# Designing a nanobody against an Enterococcus WYL domain-containing protein

The target is a WYL domain-containing protein from Enterococcus: MIATQQKEYRNIPFKVRLSDKGKEHFLKNKFPNMRLTVTDNDSFILGEFNNNELPFLTNYFLGFGEHVEILEPKILRQEYMMLIEKLLSRYKE

The starting nanobody, numbered sequentially like the target, is: QVQLVESGGGLVQAGGSLRLSCAASGYTKNTLAMGWFRQAPGKEREGVAAMLSSGIRLLYADSVKGRFTISRDKGKNTVYLQMDSLKPEDTATYYCAAQDPGGHLPGPFHWGQGTQVTVSS

Here is the predicted structure of the unmutated complex.
């Protein structure tokens, strides 16, 4: 068996889309593993993470409110959706 | 709740060194990240160094790689930034920050009051 658990800690690339207000927020809160990329009318954060950093990254993006959309990878998008569902459930009867 | 107090700033000549300290209290076991940001007058605040996953992963801005080192005292709630080969461009207010949501999500970043670093030529 090859050390597949070590691959779970590797540099997993991520991509998220930003509105104009999301860009403003990012420029005041940028972490060193992240960079801004602008193409046409869209702004993106590109970066990387290790699997055990999912709680940090999902919580970091929650601070953007509606001004962020997680595009890749699927695991980050799924974890973010689960966090949002937990928050929403506090307001449901 | 988390409280952060920075110290160790000052005036130093280019090429010199400083060590910043961040004394933290009120930590929960849910601390996700700790690090150092800086803001020069008229510029946006930028992340300089970060410690993710309780120190498993260290991150540095390209502008400080090889010159700055983030570390922590495992027996104390203190995070350090060793700054070597300082340049005038490193002049800024340096802030310690922590992402510690506690039991409430989303959790805010907690910020210290900042400590001034001035590097003269």
């Amino acid at each position: 068996m090859i050390a597949t658990q070590q691959k779970e800690y590797r540099n997993i690339p991520f991509k998220v889309r930003l509105s104009d207000k999301g860009k403003e927020h990012f420029l005041k809160n940028k972490f060193p593993n992240m960079r801004l990329t602008v193409t046409d009318n869209d702004s993106f954060i590109l970066g990387e993470f290790n699997n055990n950093e999912l709680p940090f990254l999902t919580n970091y993006f929650l601070g953007f409110g509606e001004h962020v959309e997680i595009l890749e990878p699927k695991i980050l998008r799924q974890e973010y959706m689960m966090l949002i569902e937990k928050l929403l459930s506090r307001y449901k009867e | 709740q988390v409280q952060l107090v920075e110290s160790g700033g000052g005036l130093v000549q280019a090429g010199g060194s400083l060590r910043l300290s961040c004394a933290a209290s009120g930590y929960t076991k849910n601390t996700l990240a700790m690090g150092w940001f800086r803001q020069a007058p008229g510029k946006e605040r930028e992340g300089v160094a970060a410690m993710l996953s309780s120190g498993i992963r260290l991150l540095y801005a390209d502008s400080v790689k090889g010159r700055f080192t983030i570390s922590r005292d495992k027996g104390k709630n203190t995070v350090y930034l060793q700054m070597d080969s300082l340049k005038p461009e490193d002049t800024a207010t340096y802030y310690c920050a922590a992402q510690d949501p506690g039991g409430h999500l989303p959790g805010p970043f907690h910020w210290g009051q900042g400590t001034q670093v001035t590097v003269s030529s």

All structures and binding effects described here are inferred by computation rather than observed in experiments.

## CDR2 and the target's acidic patch

The first mutant combines L52→R and L59→N in the binder's CDR2, and is predicted to be strongly unfavorable for binding. In the starting design, our initial reference, L52 rests against the target's E53 and F56, while L59 covers its P32 and N33. The mutant has no reliable docked position, perhaps because both polar replacements give up nonpolar contact.

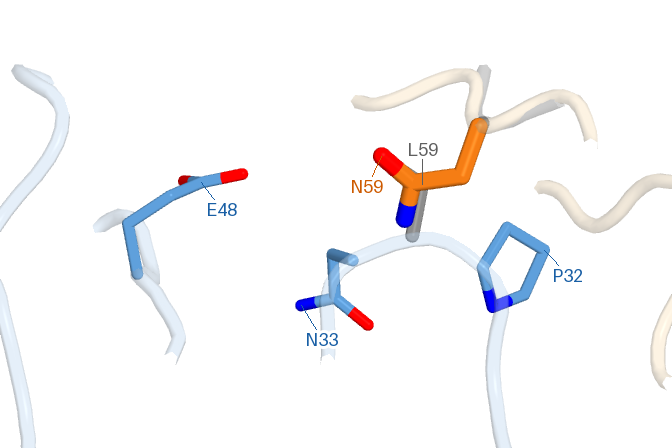
L59→N overlaid on the reference pose near target P32, N33 and E48, with the old side chain gray, the new one orange and the target's residues blue. Throughout, dashed lines are the polar contacts of just the one model drawn; the text goes by what most predictions agree on, which may be fewer bonds.

Two more CDR2 substitutions, R57→K and L59→W, sharply weaken predicted binding. The binder's R57 forms salt bridges with the target's E48 and E53 and a hydrogen bond with N50. Lysine keeps the charge but lacks arginine's broad hydrogen-bonding tip, and tryptophan is much bulkier than leucine. Either could explain why the mutant finds no convincing placement.

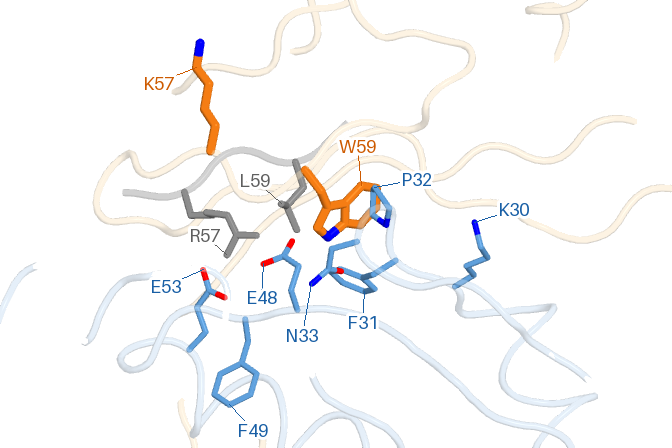
R57→K and L59→W overlaid on the reference pose near target P32, N33, E48 and E53.

## CDR3 and the CDR2 arginine

If G103→A and L105→F are introduced into CDR3, binding is expected to stay about the same. The binder's G103 only grazes the target's R90, and alanine makes no lasting contact. L105 leans on the target's L87, which phenylalanine merely brushes. This edge of the interface seems to contribute little, and the reference is unchanged.

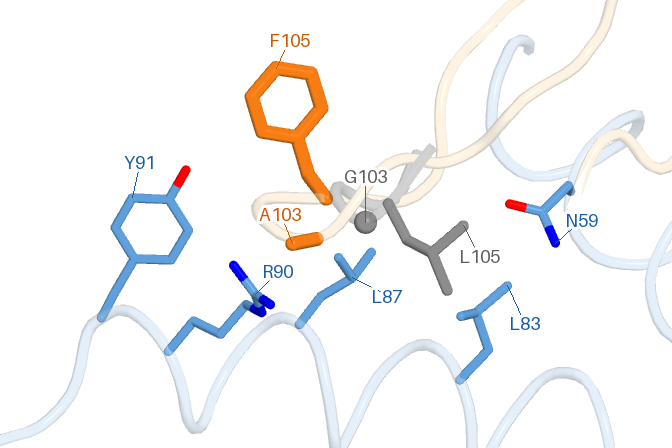
G103→A and L105→F with target L83, L87, R90 and Y91.

Pairing R57→G with Q99→K is predicted to be very unfavorable. Glycine removes the side chain that reaches the target's glutamates, while lysine puts a charge where the binder's Q99 lies against target F56 and N59. No dependable complex emerges, so the two effects cannot be separated.

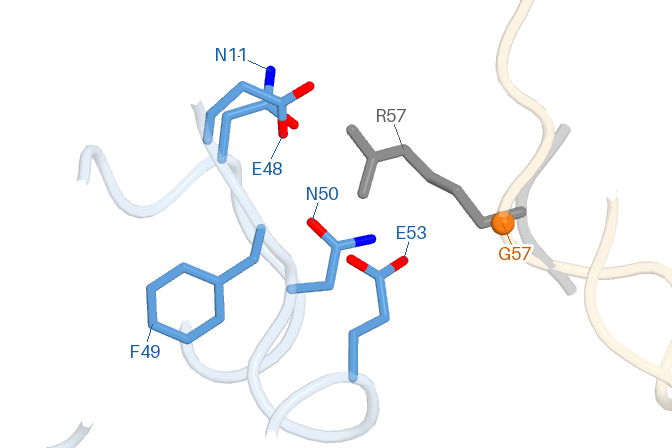
R57→G overlaid on the reference pose near target E48, N50 and E53.

R57→Y in CDR2, together with P101→T in CDR3, greatly weakens modelled binding, again leaving the docking uncertain. The binder's P101 hardly meets the target's N59, whereas R57 holds salt bridges that tyrosine cannot form. That makes the arginine's loss the likelier cause, though removing a proline can also loosen a loop.

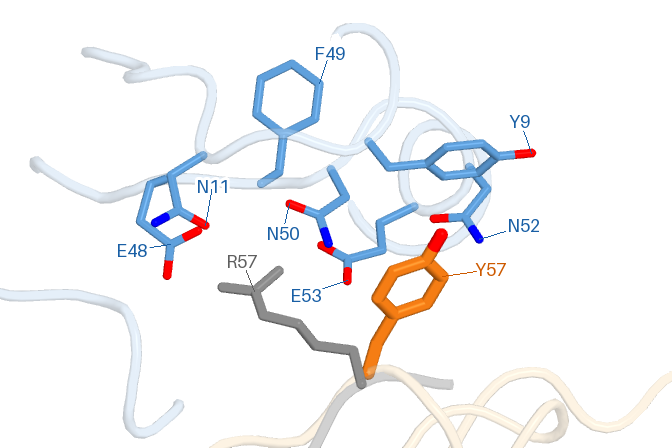
R57→Y overlaid on the reference pose near target E48, N50 and E53.

If Q99→F and P101→L are introduced into CDR3, binding is predicted to improve. F99 keeps glutamine's contacts with the target's F56 and N59 and also reaches Y60, while L101 settles against N59. Elsewhere, the binder's L32 loses touch with N59, R45 loses its hydrogen bond to the K28 backbone, and R57 loses its salt bridge with E48. Fuller nonpolar coverage of this aromatic, helical surface plausibly outweighs those losses. This mutant becomes the reference.

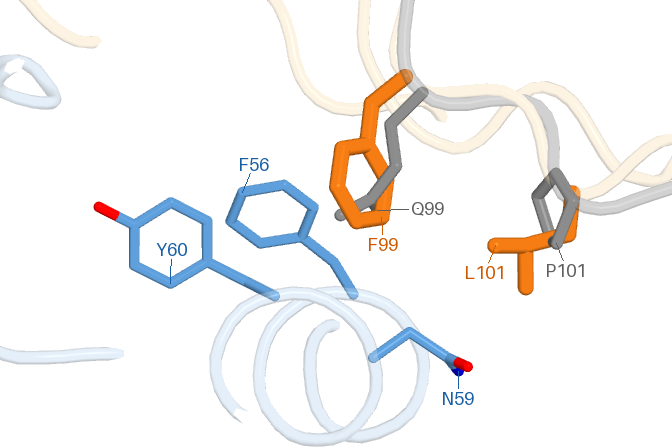
Q99→F and P101→L with target F56, N59 and Y60.

## Around the target's F31 and F56

The combination of A33→I in CDR1 and L52→F in CDR2 is computed to be strongly unfavorable. I33 adds the target's F31 to alanine's contact with F56, F52 keeps leucine's contacts with E53 and F56, and the binder's R57 now lies against N50. These contacts do not explain the drop, although enlarging two side chains beside the same ring may crowd it.

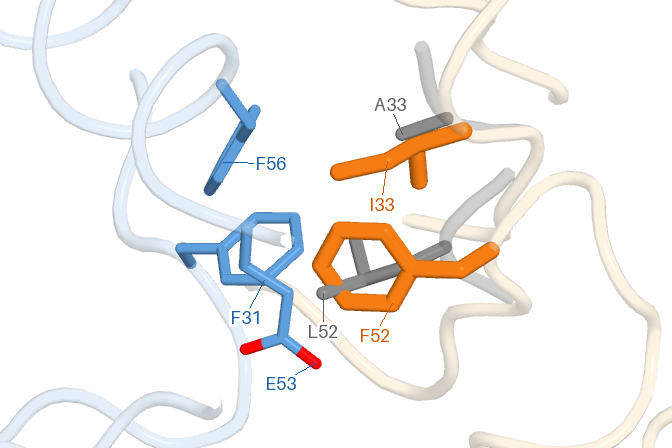
A33→I and L52→F with target F31, E53 and F56.

Within CDR2, G55→R and L59→Y weaken predicted binding. Position 55 makes no stable contact with either side chain. Y59 extends leucine's contact with target N33 to P32, and hydrogen-bonds to E53 and the E48 backbone. The binder's I56 also gains target Y9. However, R57 turns to N11, giving up its hydrogen bond with N50 and its salt bridge with E53. Tyrosine may be displacing the arginine from a more valuable interaction.

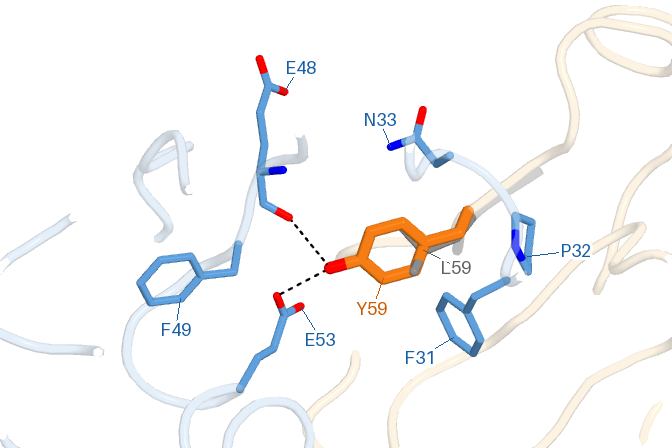
L59→Y with target P32, N33, E48 and E53.

If A50→S and L59→A are introduced, binding is expected to weaken substantially. The binder's A50 sits against the target's F31, and L59 against N33. Serine brings a hydroxyl to a nonpolar contact, while alanine shortens the reach toward the target's loop. Either may contribute to the mutant's lack of a well-defined binding position.

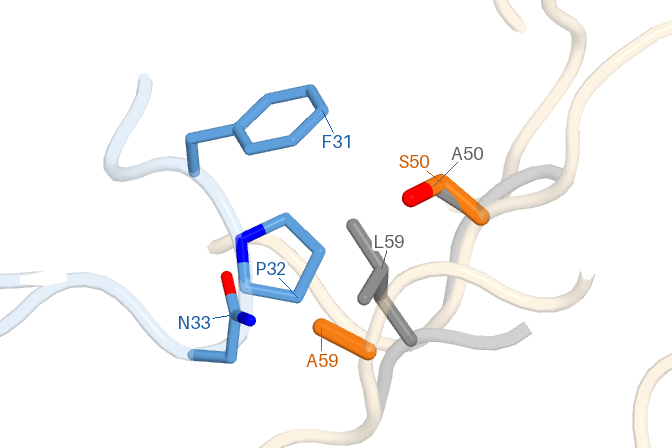
A50→S and L59→A overlaid on the reference pose near target F31, P32 and N33.

L32→F with L52→F is predicted to be highly unfavorable. The binder's L32 contacts target P55 and F56, but F32 retains only P55. F52 adds F31 to its partners, P106 gains target N59, and R57 still touches N50 but no longer hydrogen-bonds to it. Two new rings may be hard to accommodate around the target's F56.

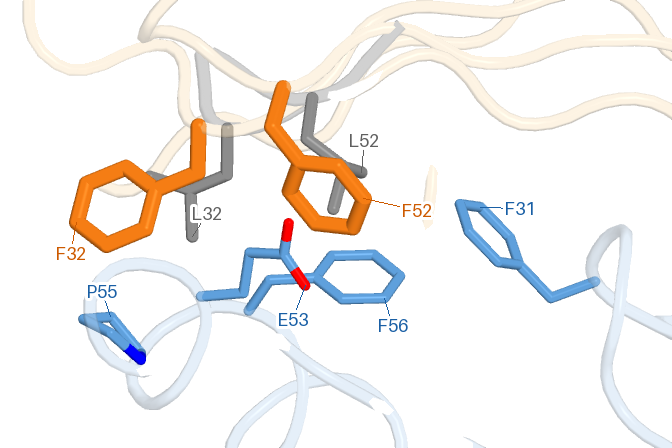
L32→F and L52→F with target F31, E53, P55 and F56.

The CDR2 pair A50→P and L52→F markedly weakens modelled binding. The reference's A50 meets target F31 and its L52 meets E53 and F56, but the mutant cannot be placed with any certainty. Proline restricts the backbone and removes an amide hydrogen, so it may distort the start of CDR2.

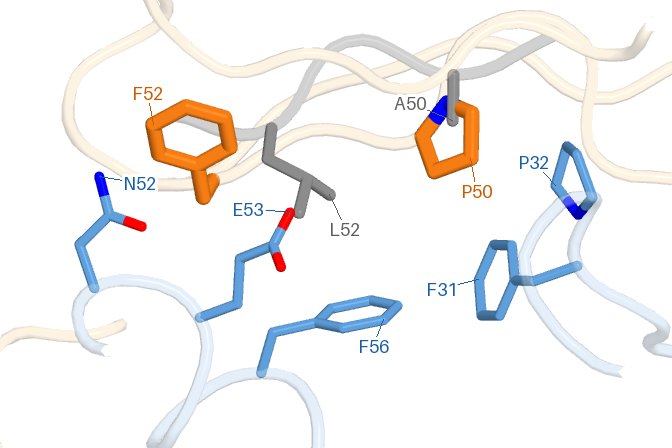
A50→P and L52→F with target F31, P32, E53 and F56.

If L32→R and L52→Y are introduced, predicted binding will fall steeply. R32 only skims the target's P55 and F56, while Y52 preserves the contacts with E53 and F56. The binder's F99 loses Y60, although R57 gains contact with N50 and hydrogen bonds to N11 and the E48 backbone. Those polar gains apparently cannot make up for poorer coverage of the target's nonpolar surface.

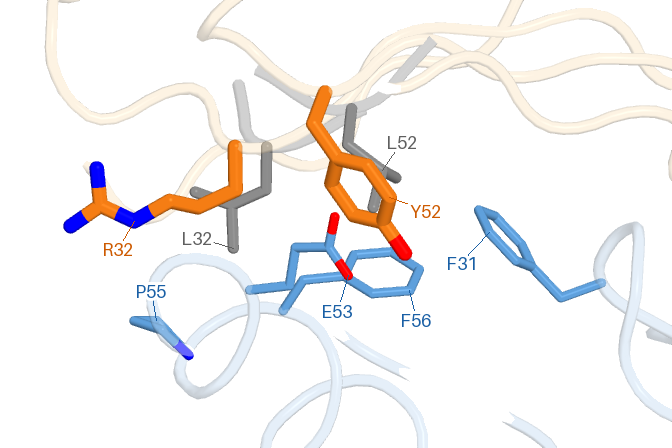
L32→R and L52→Y with target F31, E53, P55 and F56.

Combining L52→F with L59→V is predicted to be favorable for binding. F52 touches the target's F31 as well as E53 and F56, and the smaller V59 maintains contact with N33. The binder's R57 trades its hydrogen bond with N50 for one to the E48 backbone. The earlier F52 mutants all fared badly, and one of them also reached F31, so that contact alone is not enough. Their partner substitutions may have been harmful, or valine may make room for the ring. This mutant is the new reference, carrying both changes alongside F99 and L101.

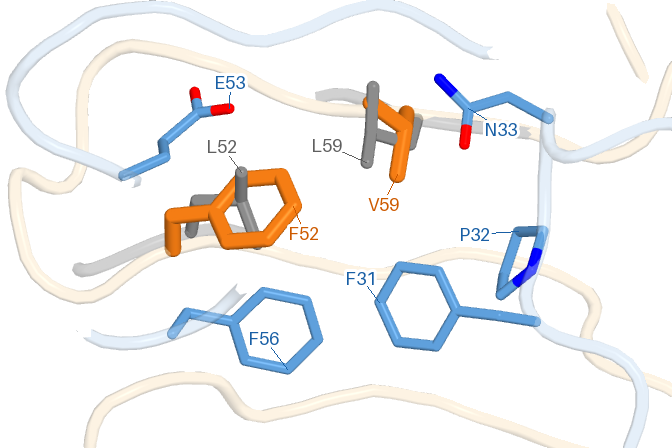
L52→F and L59→V with target F31, N33, E53 and F56.

## Across the three binding loops

A33→D in CDR1, with R57→Q in CDR2, severely weakens predicted binding and leaves no trustworthy docking. Aspartate puts a negative charge where alanine meets the target's F56. Glutamine can form hydrogen bonds but cannot replace the arginine's salt bridge with target E53. Both changes look chemically mismatched.

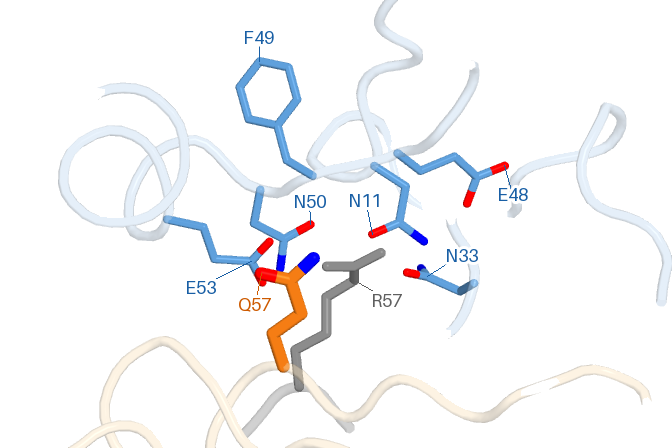
R57→Q overlaid on the reference pose near target E48, N50 and E53.

If L32→F and F109→S are introduced, binding is expected to weaken greatly. This time F32 keeps the target's P55 and F56 and adds E53, but S109 gives up phenylalanine's contacts with F31 and Y60. The binder's V59 and F99 gain F31, and L101 gains P55, while F99 loses N59 and R45 loses a backbone hydrogen bond with K30. Removing the ring at 109 plausibly leaves a gap that this rearrangement cannot fill.

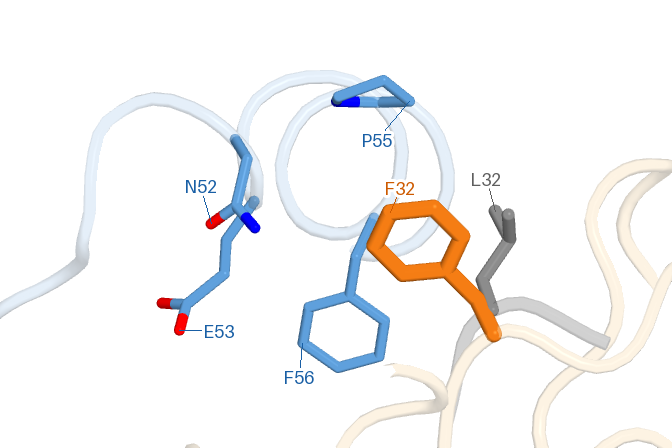
L32→F with target N52, E53, P55 and F56.

R57→S together with F99→T is computed to be very unfavorable. Serine cannot reproduce the arginine's salt bridge with target E53, and threonine offers far less surface than the ring spanning F56, N59 and Y60. With both side chains cut back, the binder has no clear position on the target.

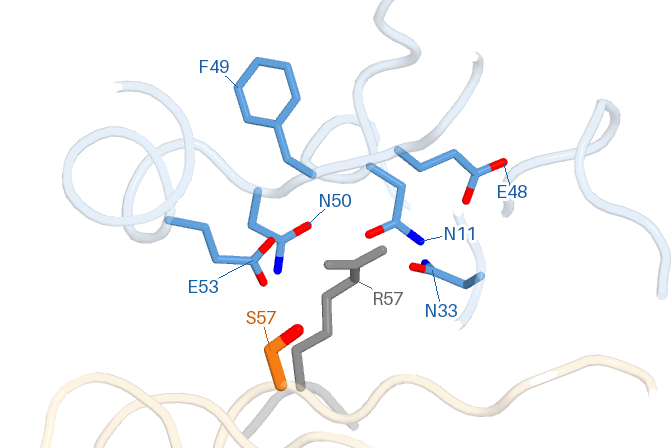
R57→S overlaid on the reference pose near target E48, N50 and E53.

S53→I in CDR2, with L105→G in CDR3, strengthens predicted binding. Neither binder position contacts the target consistently before or after, since L105 has already left target L87 in the reference. R57 also loses its hydrogen bond to the E48 backbone. The contacts do not account for the gain, which might come from altered loop shape or flexibility. Both substitutions are kept.

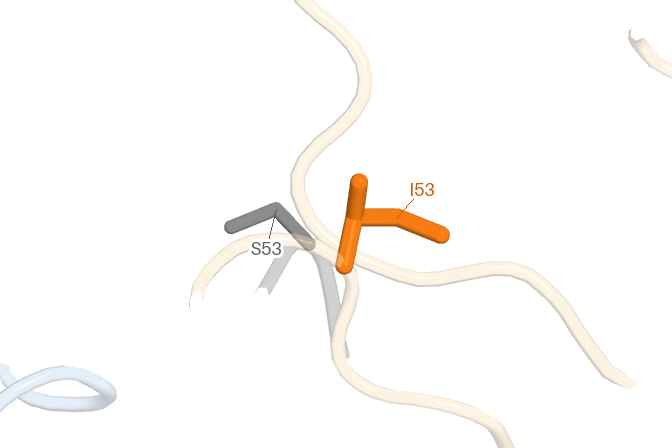
S53→I, with no target residue close enough to be drawn.

## The interface as a whole

That last mutant is the best design overall, with a confidently modelled interface and far better predicted binding than the start. It carries L52→F, S53→I, L59→V, Q99→F, P101→L and L105→G.

Its sequence is: QVQLVESGGGLVQAGGSLRLSCAASGYTKNTLAMGWFRQAPGKEREGVAAMFISGIRLVYADSVKGRFTISRDKGKNTVYLQMDSLKPEDTATYYCAAFDLGGHGPGPFHWGQGTQVTVSS

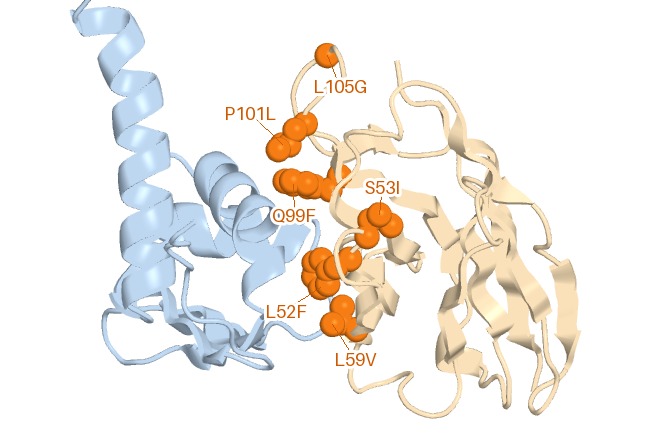
The final complex, with the target pale blue, the binder pale orange and side chains that differ from the start shown as orange spheres.

Because substitutions came in pairs, the lessons for individual positions remain inferences. The predictions favor covering the target's F31, F56 and Y60 with aromatic side chains at binder positions 52, 99 and 109, supported by leucines at 32 and 101. They also favor keeping the small alanines at 33 and 50, which sit directly against the target's rings.

Beside this patch, the predictions favor arginine at binder position 57, paired with the target's E53. Every mutant that replaces it loses a reliable placement, even with lysine. Position 59 appears to suit a modest aliphatic residue, valine or leucine, against target N33. The framework also contributes in the final model: F37, E44 and W111 lie along the target's L27 to F31 stretch, and R45 and G47 make backbone hydrogen bonds to it. Substitutions there are untested.

The predicted pattern argues against charged or small polar residues at the aromatic patch, extra bulk at binder positions 32, 33 and 59, and proline at 50. It favors a snug nonpolar fit and the arginine's salt bridge over simply adding contacts.